User: What surface of the acyl-CoA thioester hydrolase YbgC, from Planctomycetota, does this minibinder cover?

Target: MSQTFQTTRRVEFRDTDAAGIVHFSAFLIYMEQVEHEFLRSLGLSVHHQLEDTSMSWPRVSVDCDYRGPAKFEDVLDVSLTIARIGSRSVTYRFHFERDELTFAEGTMTAVCCQVRPGHAPKSMEIPEWFKEKLEPFVDQTATT

Starting binder: SKFFEKFRLRVHMKMVADDTWRLILRIIDKKGNVKDEKIILVPIDAKSKHKYEEAKATAKILDDDFYDKYFN

In silico complex, binder last:
Amino acid sequence: MSQTFQTTRRVEFRDTDAAGIVHFSAFLIYMEQVEHEFLRSLGLSVHHQLEDTSMSWPRVSVDCDYRGPAKFEDVLDVSLTIARIGSRSVTYRFHFERDELTFAEGTMTAVCCQVRPGHAPKSMEIPEWFKEKLEPFVDQTATT
Amino acid sequence: SKFFEKFRLRVHMKMVADDTWRLILRIIDKKGNVKDEKIILVPIDAKSKHKYEEAKATAKILDDDFYDKYFN
Repeated sequence: MSQTFQTTRRVEFRDTDAAGIVHFSAFLIYMEQVEHEFLRSLGLSVHHQLEDTSMSWPRVSVDCDYRGPAKFEDVLDVSLTIARIGSRSVTYRFHFERDELTFAEGTMTAVCCQVRPGHAPKSMEIPEWFKEKLEPFVDQTATT
Repeated sequence: SKFFEKFRLRVHMKMVADDTWRLILRIIDKKGNVKDEKIILVPIDAKSKHKYEEAKATAKILDDDFYDKYFN
């Protein structure tokens, strides 16, 4: 059985429009925050200093399906799984719900990159020590 | 809100070049049919360290205009 990372996000006033309903862009921010929290829970980060460079995870794709009105002060239950680990990329899945209501679903794809000051990021293979910590959370239709 | 009784909003954002993001906003009914769509290519400085944040800000602006069509 694959693992699911679970956390919460409280809808803050800044996340809402004049009617008190969450704007979809807030879910993009929540996904970013939950990604960071997930990695931190594994002793990882979106940024690692290496010897003469750094490793980071720029985002290259996001999907968000906004299905219901979350409101100021709602506490949303957030689930994160990993849809895919590629050689240089990871796709995360997110689910935002409360009780029986789904408020949003999303995915985010990030690419493992080496970063040097003054240079464009260059993709790199995911280090095994990073990849090993993610594997328990993979929940894809298996190809066995 | 009456919007969510009839529809949902899907936002897709993808870097399609080092200087370009494609943003797609879709209004989808309860049967899964796409009722309306807005696609835009957003130029981003290829050297920017904040490409995703710039694309995200653009998506918010597009959503405000696009979303308001269905609540007026």

Reply: It covers an exposed strand edge and adjoining loops, from target R59 to P69, and a neighboring, mostly helical patch from H23 to E32. The binder's first strand pairs with that edge, while its second helix lies against the patch. All structures and binding effects here are computed, with no experimental measurement behind them. Each variant is compared with the reference, the best design so far.

User: What does swapping F to V at binder position 4 do?

Reply: Predicted binding is weaker. In the first helix, binder F4 rests against target Y66, R67, G68 and P69. Valine reaches only G68 and P69, which suggests that this patch needs a larger side chain.

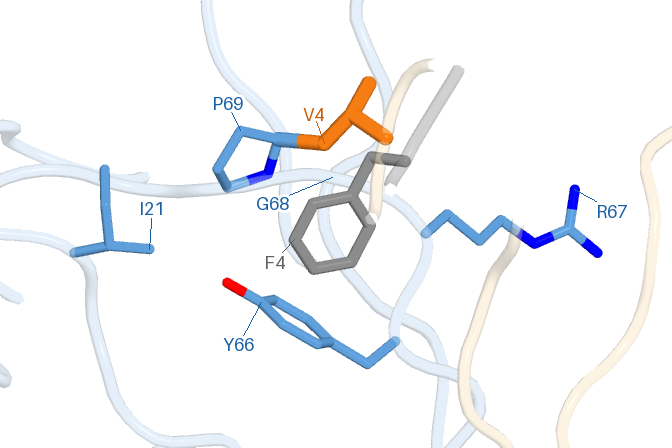
F to V at position 4, with the old side chain gray, the new one orange, and target residues, including Y66 to P69, blue. Dashes in these pictures mark polar contacts in a single prediction; the discussion ignores those that don't recur across predictions.

User: And R to E at position 8?

Reply: The score is about level. On the first strand, binder R8 forms a salt bridge with target D65 but sits near the positive R67. Glutamate reverses this, apparently trading one mix of attraction and repulsion for another.

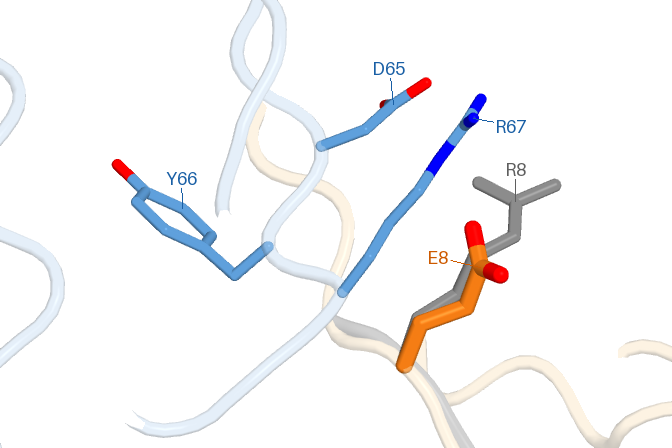
R to E at position 8, beside target D65 and R67.

User: What about K to D at position 14?

Reply: The calculation has no real preference. Either side chain touches target S61 from the first strand, so charge seems unimportant here.

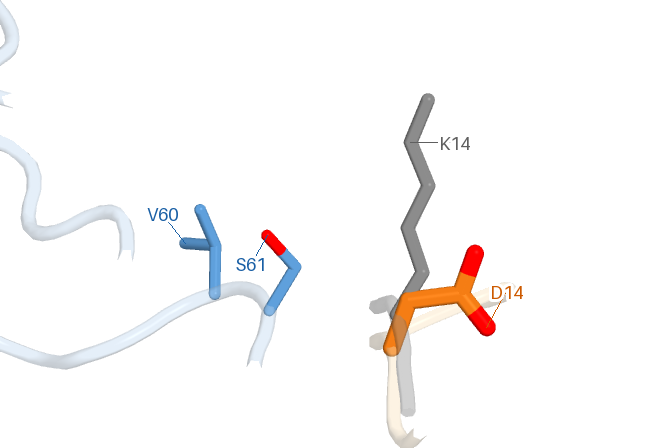
K to D at position 14, with target V60 and S61.

User: How does R to I at position 10 fare?

Reply: Predicted binding hardly changes. Binder R10 only grazes the target strand, and although isoleucine settles against target D65, that contact brings no evident benefit.

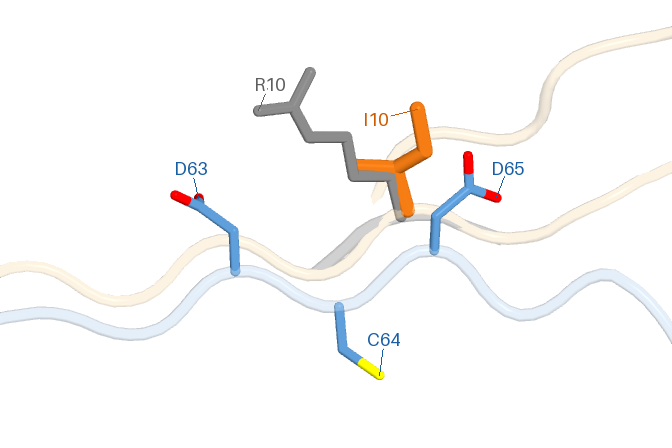
R to I at position 10, with target D63, C64 and D65.

User: Suppose S to N at position 1 comes with K to A at position 14?

Reply: This variant roughly ties with the reference. The binder's first residue remains peripheral, brushing target I21 instead of P69. Alanine still meets target S61, so lysine's length looks dispensable.

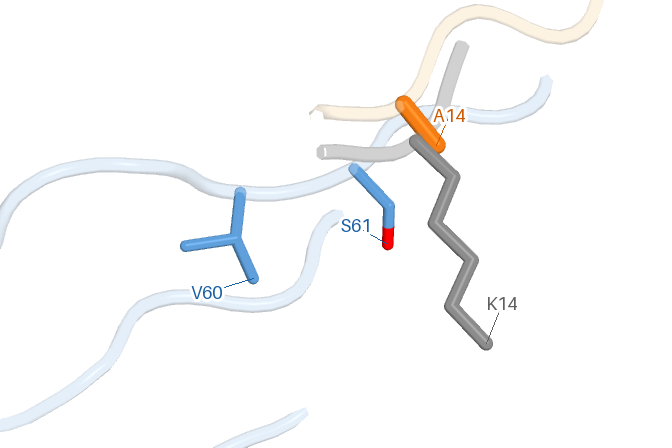
K to A at position 14, near target V60 and S61.

User: And R to F at position 8 with H to T at position 12?

Reply: The pair is favored by the calculation and becomes the reference. Binder F8 lies against target D65 and R67, losing the salt bridge but also arginine's like-charge pairing. A neutral ring may suit that mixed-charge surface. Farther along the strand, binder T12 gives up histidine's hydrogen bond to target D63. This comparison alone cannot credit either swap.

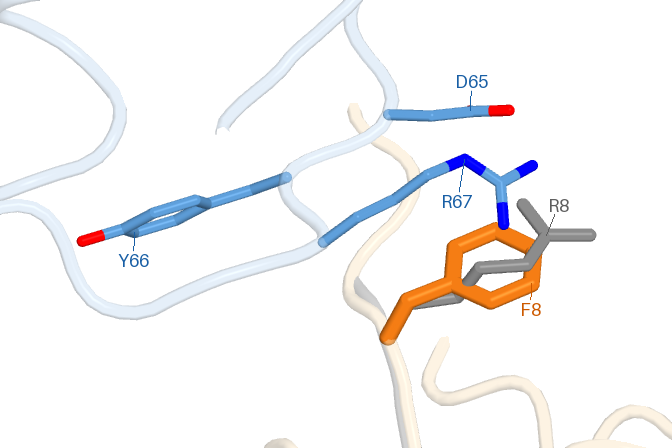
R to F at position 8, with target D65, Y66 and R67.

User: What happens with M to L at position 13?

Reply: It is neither superior nor inferior by the score. Leucine preserves both the backbone hydrogen bond and the side-chain contact with target V62. The reference keeps methionine.

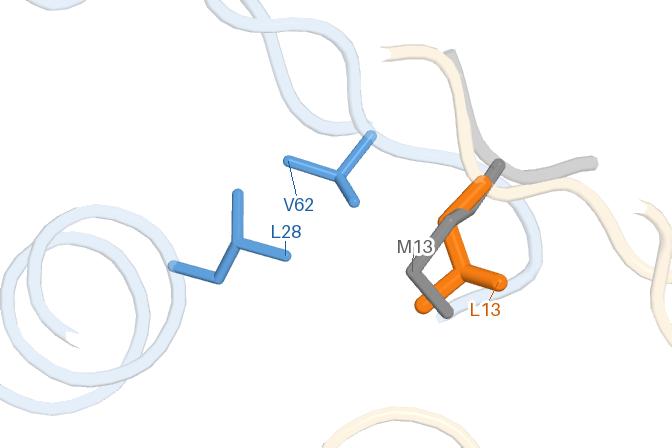
M to L at position 13, near target L28 and V62.

User: What about K to V at position 56?

Reply: This is a better predicted binder, and the swap carries forward. In the second helix, binder K56 touches target L28 and I29 and forms a salt bridge with E32. Valine loses the bridge but nestles against target S25, L28 and I29. Binder Y52 also gains contact with target L28 and E32, including a hydrogen bond to the L28 backbone. A compact nonpolar residue probably fits this greasy patch better and lets the tyrosine settle.

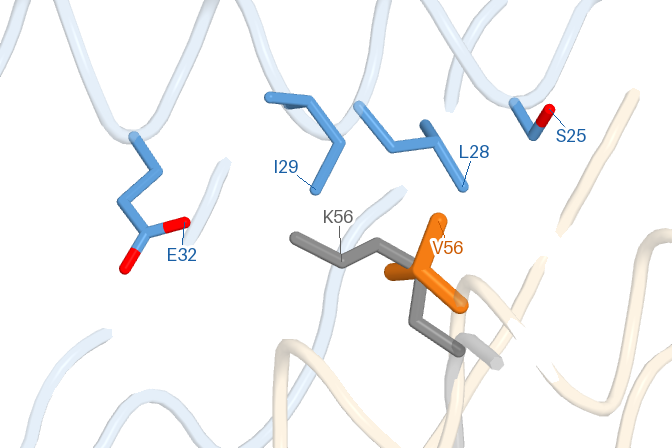
K to V at position 56, with target S25, L28, I29 and E32.

User: How does M to L at position 13 behave in this reference?

Reply: Again, predicted binding is about the same. Leucine holds target V62 as methionine does, and the swap is not kept.

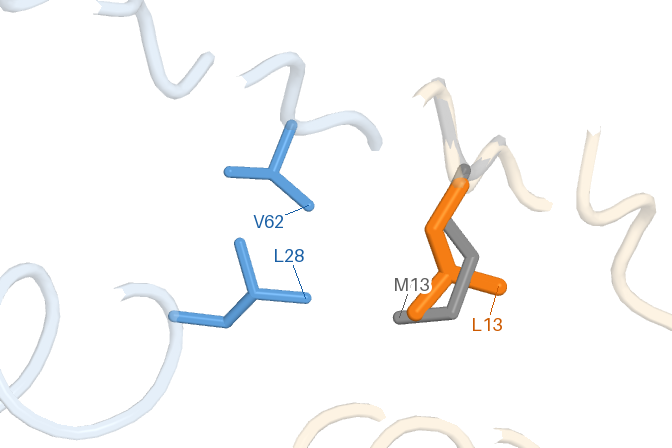
M to L at position 13, alongside target L28 and V62.

User: And combining T to H at position 12 with M to L at position 13?

Reply: The calculation rates it about equal to the reference. Histidine, like threonine, only skims the target strand here, while leucine maintains the contacts with target V62.

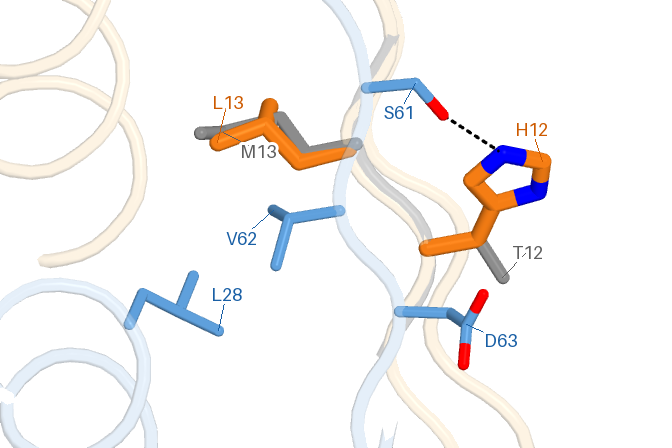
T to H at position 12 and M to L at position 13, with target L28 and S61 to D63.

User: What of T to H at position 12 alone?

Reply: There is no appreciable change in predicted binding, although histidine regains its hydrogen bond to target D63. Binder T12 stays. This indifference suggests that F8 supplies the gain in the earlier pair.

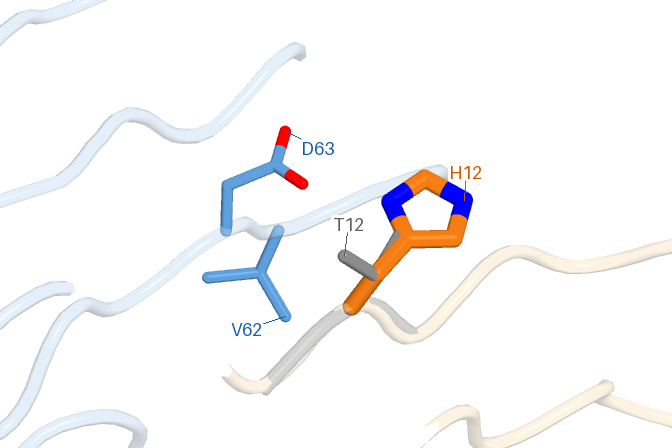
T to H at position 12, beside target V62 and D63.

User: How about V to W at position 56?

Reply: It is predicted to impair binding severely. Tryptophan touches the same target S25, L28 and I29, but binder Y52 loses its packing against target L28 and E32, and binder E53 its packing against E32. The bulky ring probably crowds its neighbors off the surface.

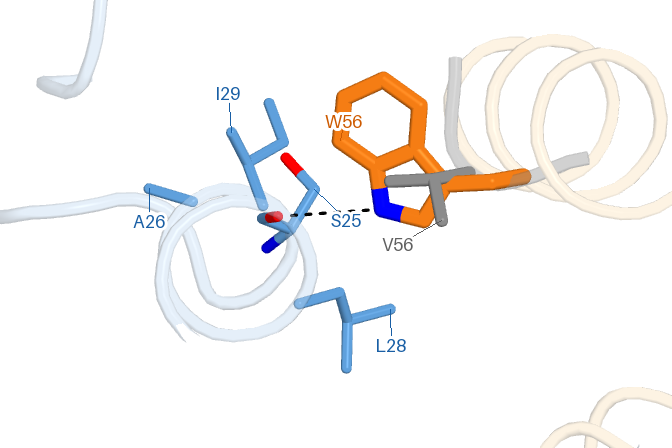
V to W at position 56, with target S25, L28 and I29.

User: And V to F at position 11 with M to N at position 13?

Reply: The variant is inferior by the score. Both positions keep their backbone hydrogen bonds. Binder F11 reaches beyond target F24 to L28 and C64, while N13 loses the side-chain contact with target V62. Crowding by the ring or the loss of nonpolar contact could be responsible.

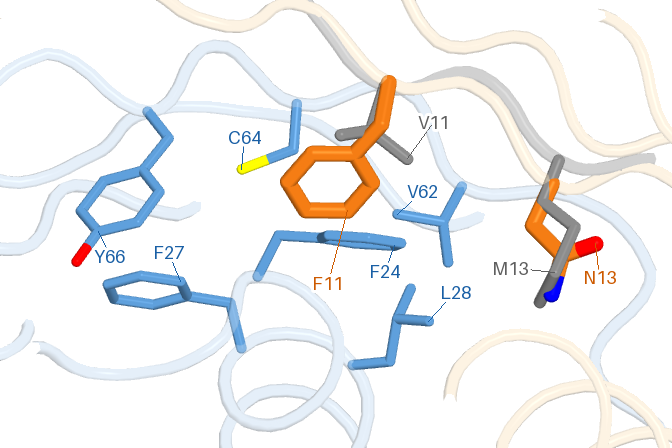
V to F at position 11 and M to N at position 13, with target F24, L28, V62 and C64.

User: What about W to V at position 21 with Y to H at position 52?

Reply: Together they make a poorer predicted binder. On the second strand, binder W21 covers target R59 and V60, whereas valine makes no consistent contact. Binder H52 retains target R59 and V62 but loses L28 and E32. Both swaps shrink the covered surface, and either may contribute.

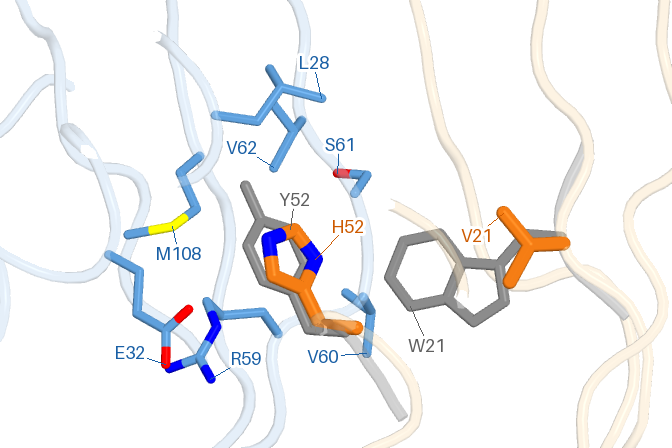
W to V at position 21 and Y to H at position 52, with target L28, E32, R59, V60 and V62.

User: And M to D at position 13 with E to N at position 53?

Reply: This pair is strongly disfavored by the calculation. Binder D13 keeps the backbone hydrogen bond but no longer packs against target V62, and a charge in that nonpolar spot is probably costly. Binder N53 loses glutamate's salt bridge to target R59, though it also removes a like charge near target E32. The two effects cannot be separated.

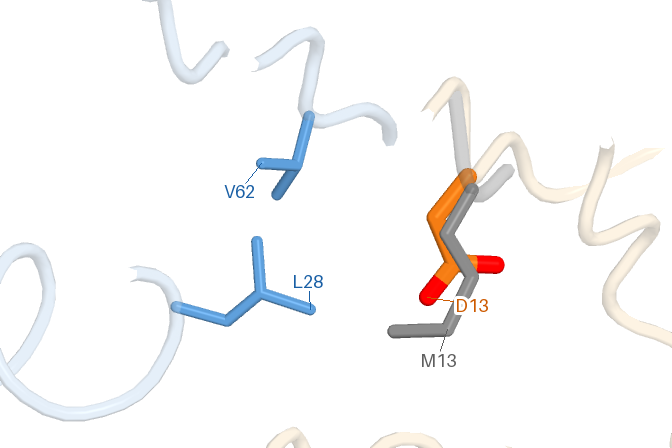
M to D at position 13, near target L28 and V62.

User: How does K to R at position 14 with Y to F at position 52 compare?

Reply: Predicted binding stays much the same, so the reference stands. Arginine touches target S61 as lysine does. Binder F52 loses the hydrogen bond but still covers target L28, E32, R59 and V62, suggesting that the ring matters more than its hydroxyl.

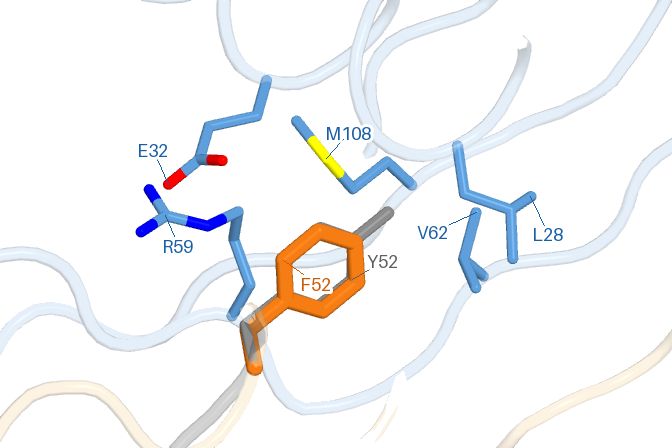
Y to F at position 52, with target L28, E32, R59 and V62.

User: Which design is best overall?

Reply: It carries R to F at position 8, H to T at position 12 and K to V at position 56. Its predicted binding is far stronger than the starting binder's, and its interface is modelled with confidence.

Best design: SKFFEKFFLRVTMKMVADDTWRLILRIIDKKGNVKDEKIILVPIDAKSKHKYEEAVATAKILDDDFYDKYFN

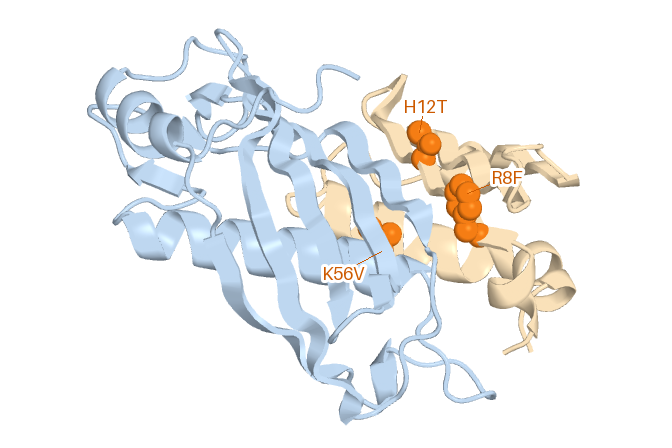
The whole complex, with the target pale blue, the binder pale orange and side chains that differ from the start as orange spheres.

User: So what does this target want from a binder?

Reply: The predictions favor a strand whose backbone pairs with target Y66, C64, V62 and V60 through binder positions 9, 11, 13 and 15. Around it, they favor aromatic binder residues: F4 over target Y66 to P69, probably F8 across target D65 and R67, and W21 together with Y or F at 52 around target R59. Binder position 56 does best with compact, nonpolar valine against target L28 and I29, and position 13 accepts M or L against target V62. Binder positions 10, 12 and 14 tolerate the swaps tried.

The predictions argue against shrinking position 4 or placing lysine or tryptophan at 56. Less certainly, since the evidence comes from paired swaps, they discourage a polar or charged residue at 13, extra bulk at 11, smaller residues at 21 and 52, and losing glutamate at 53.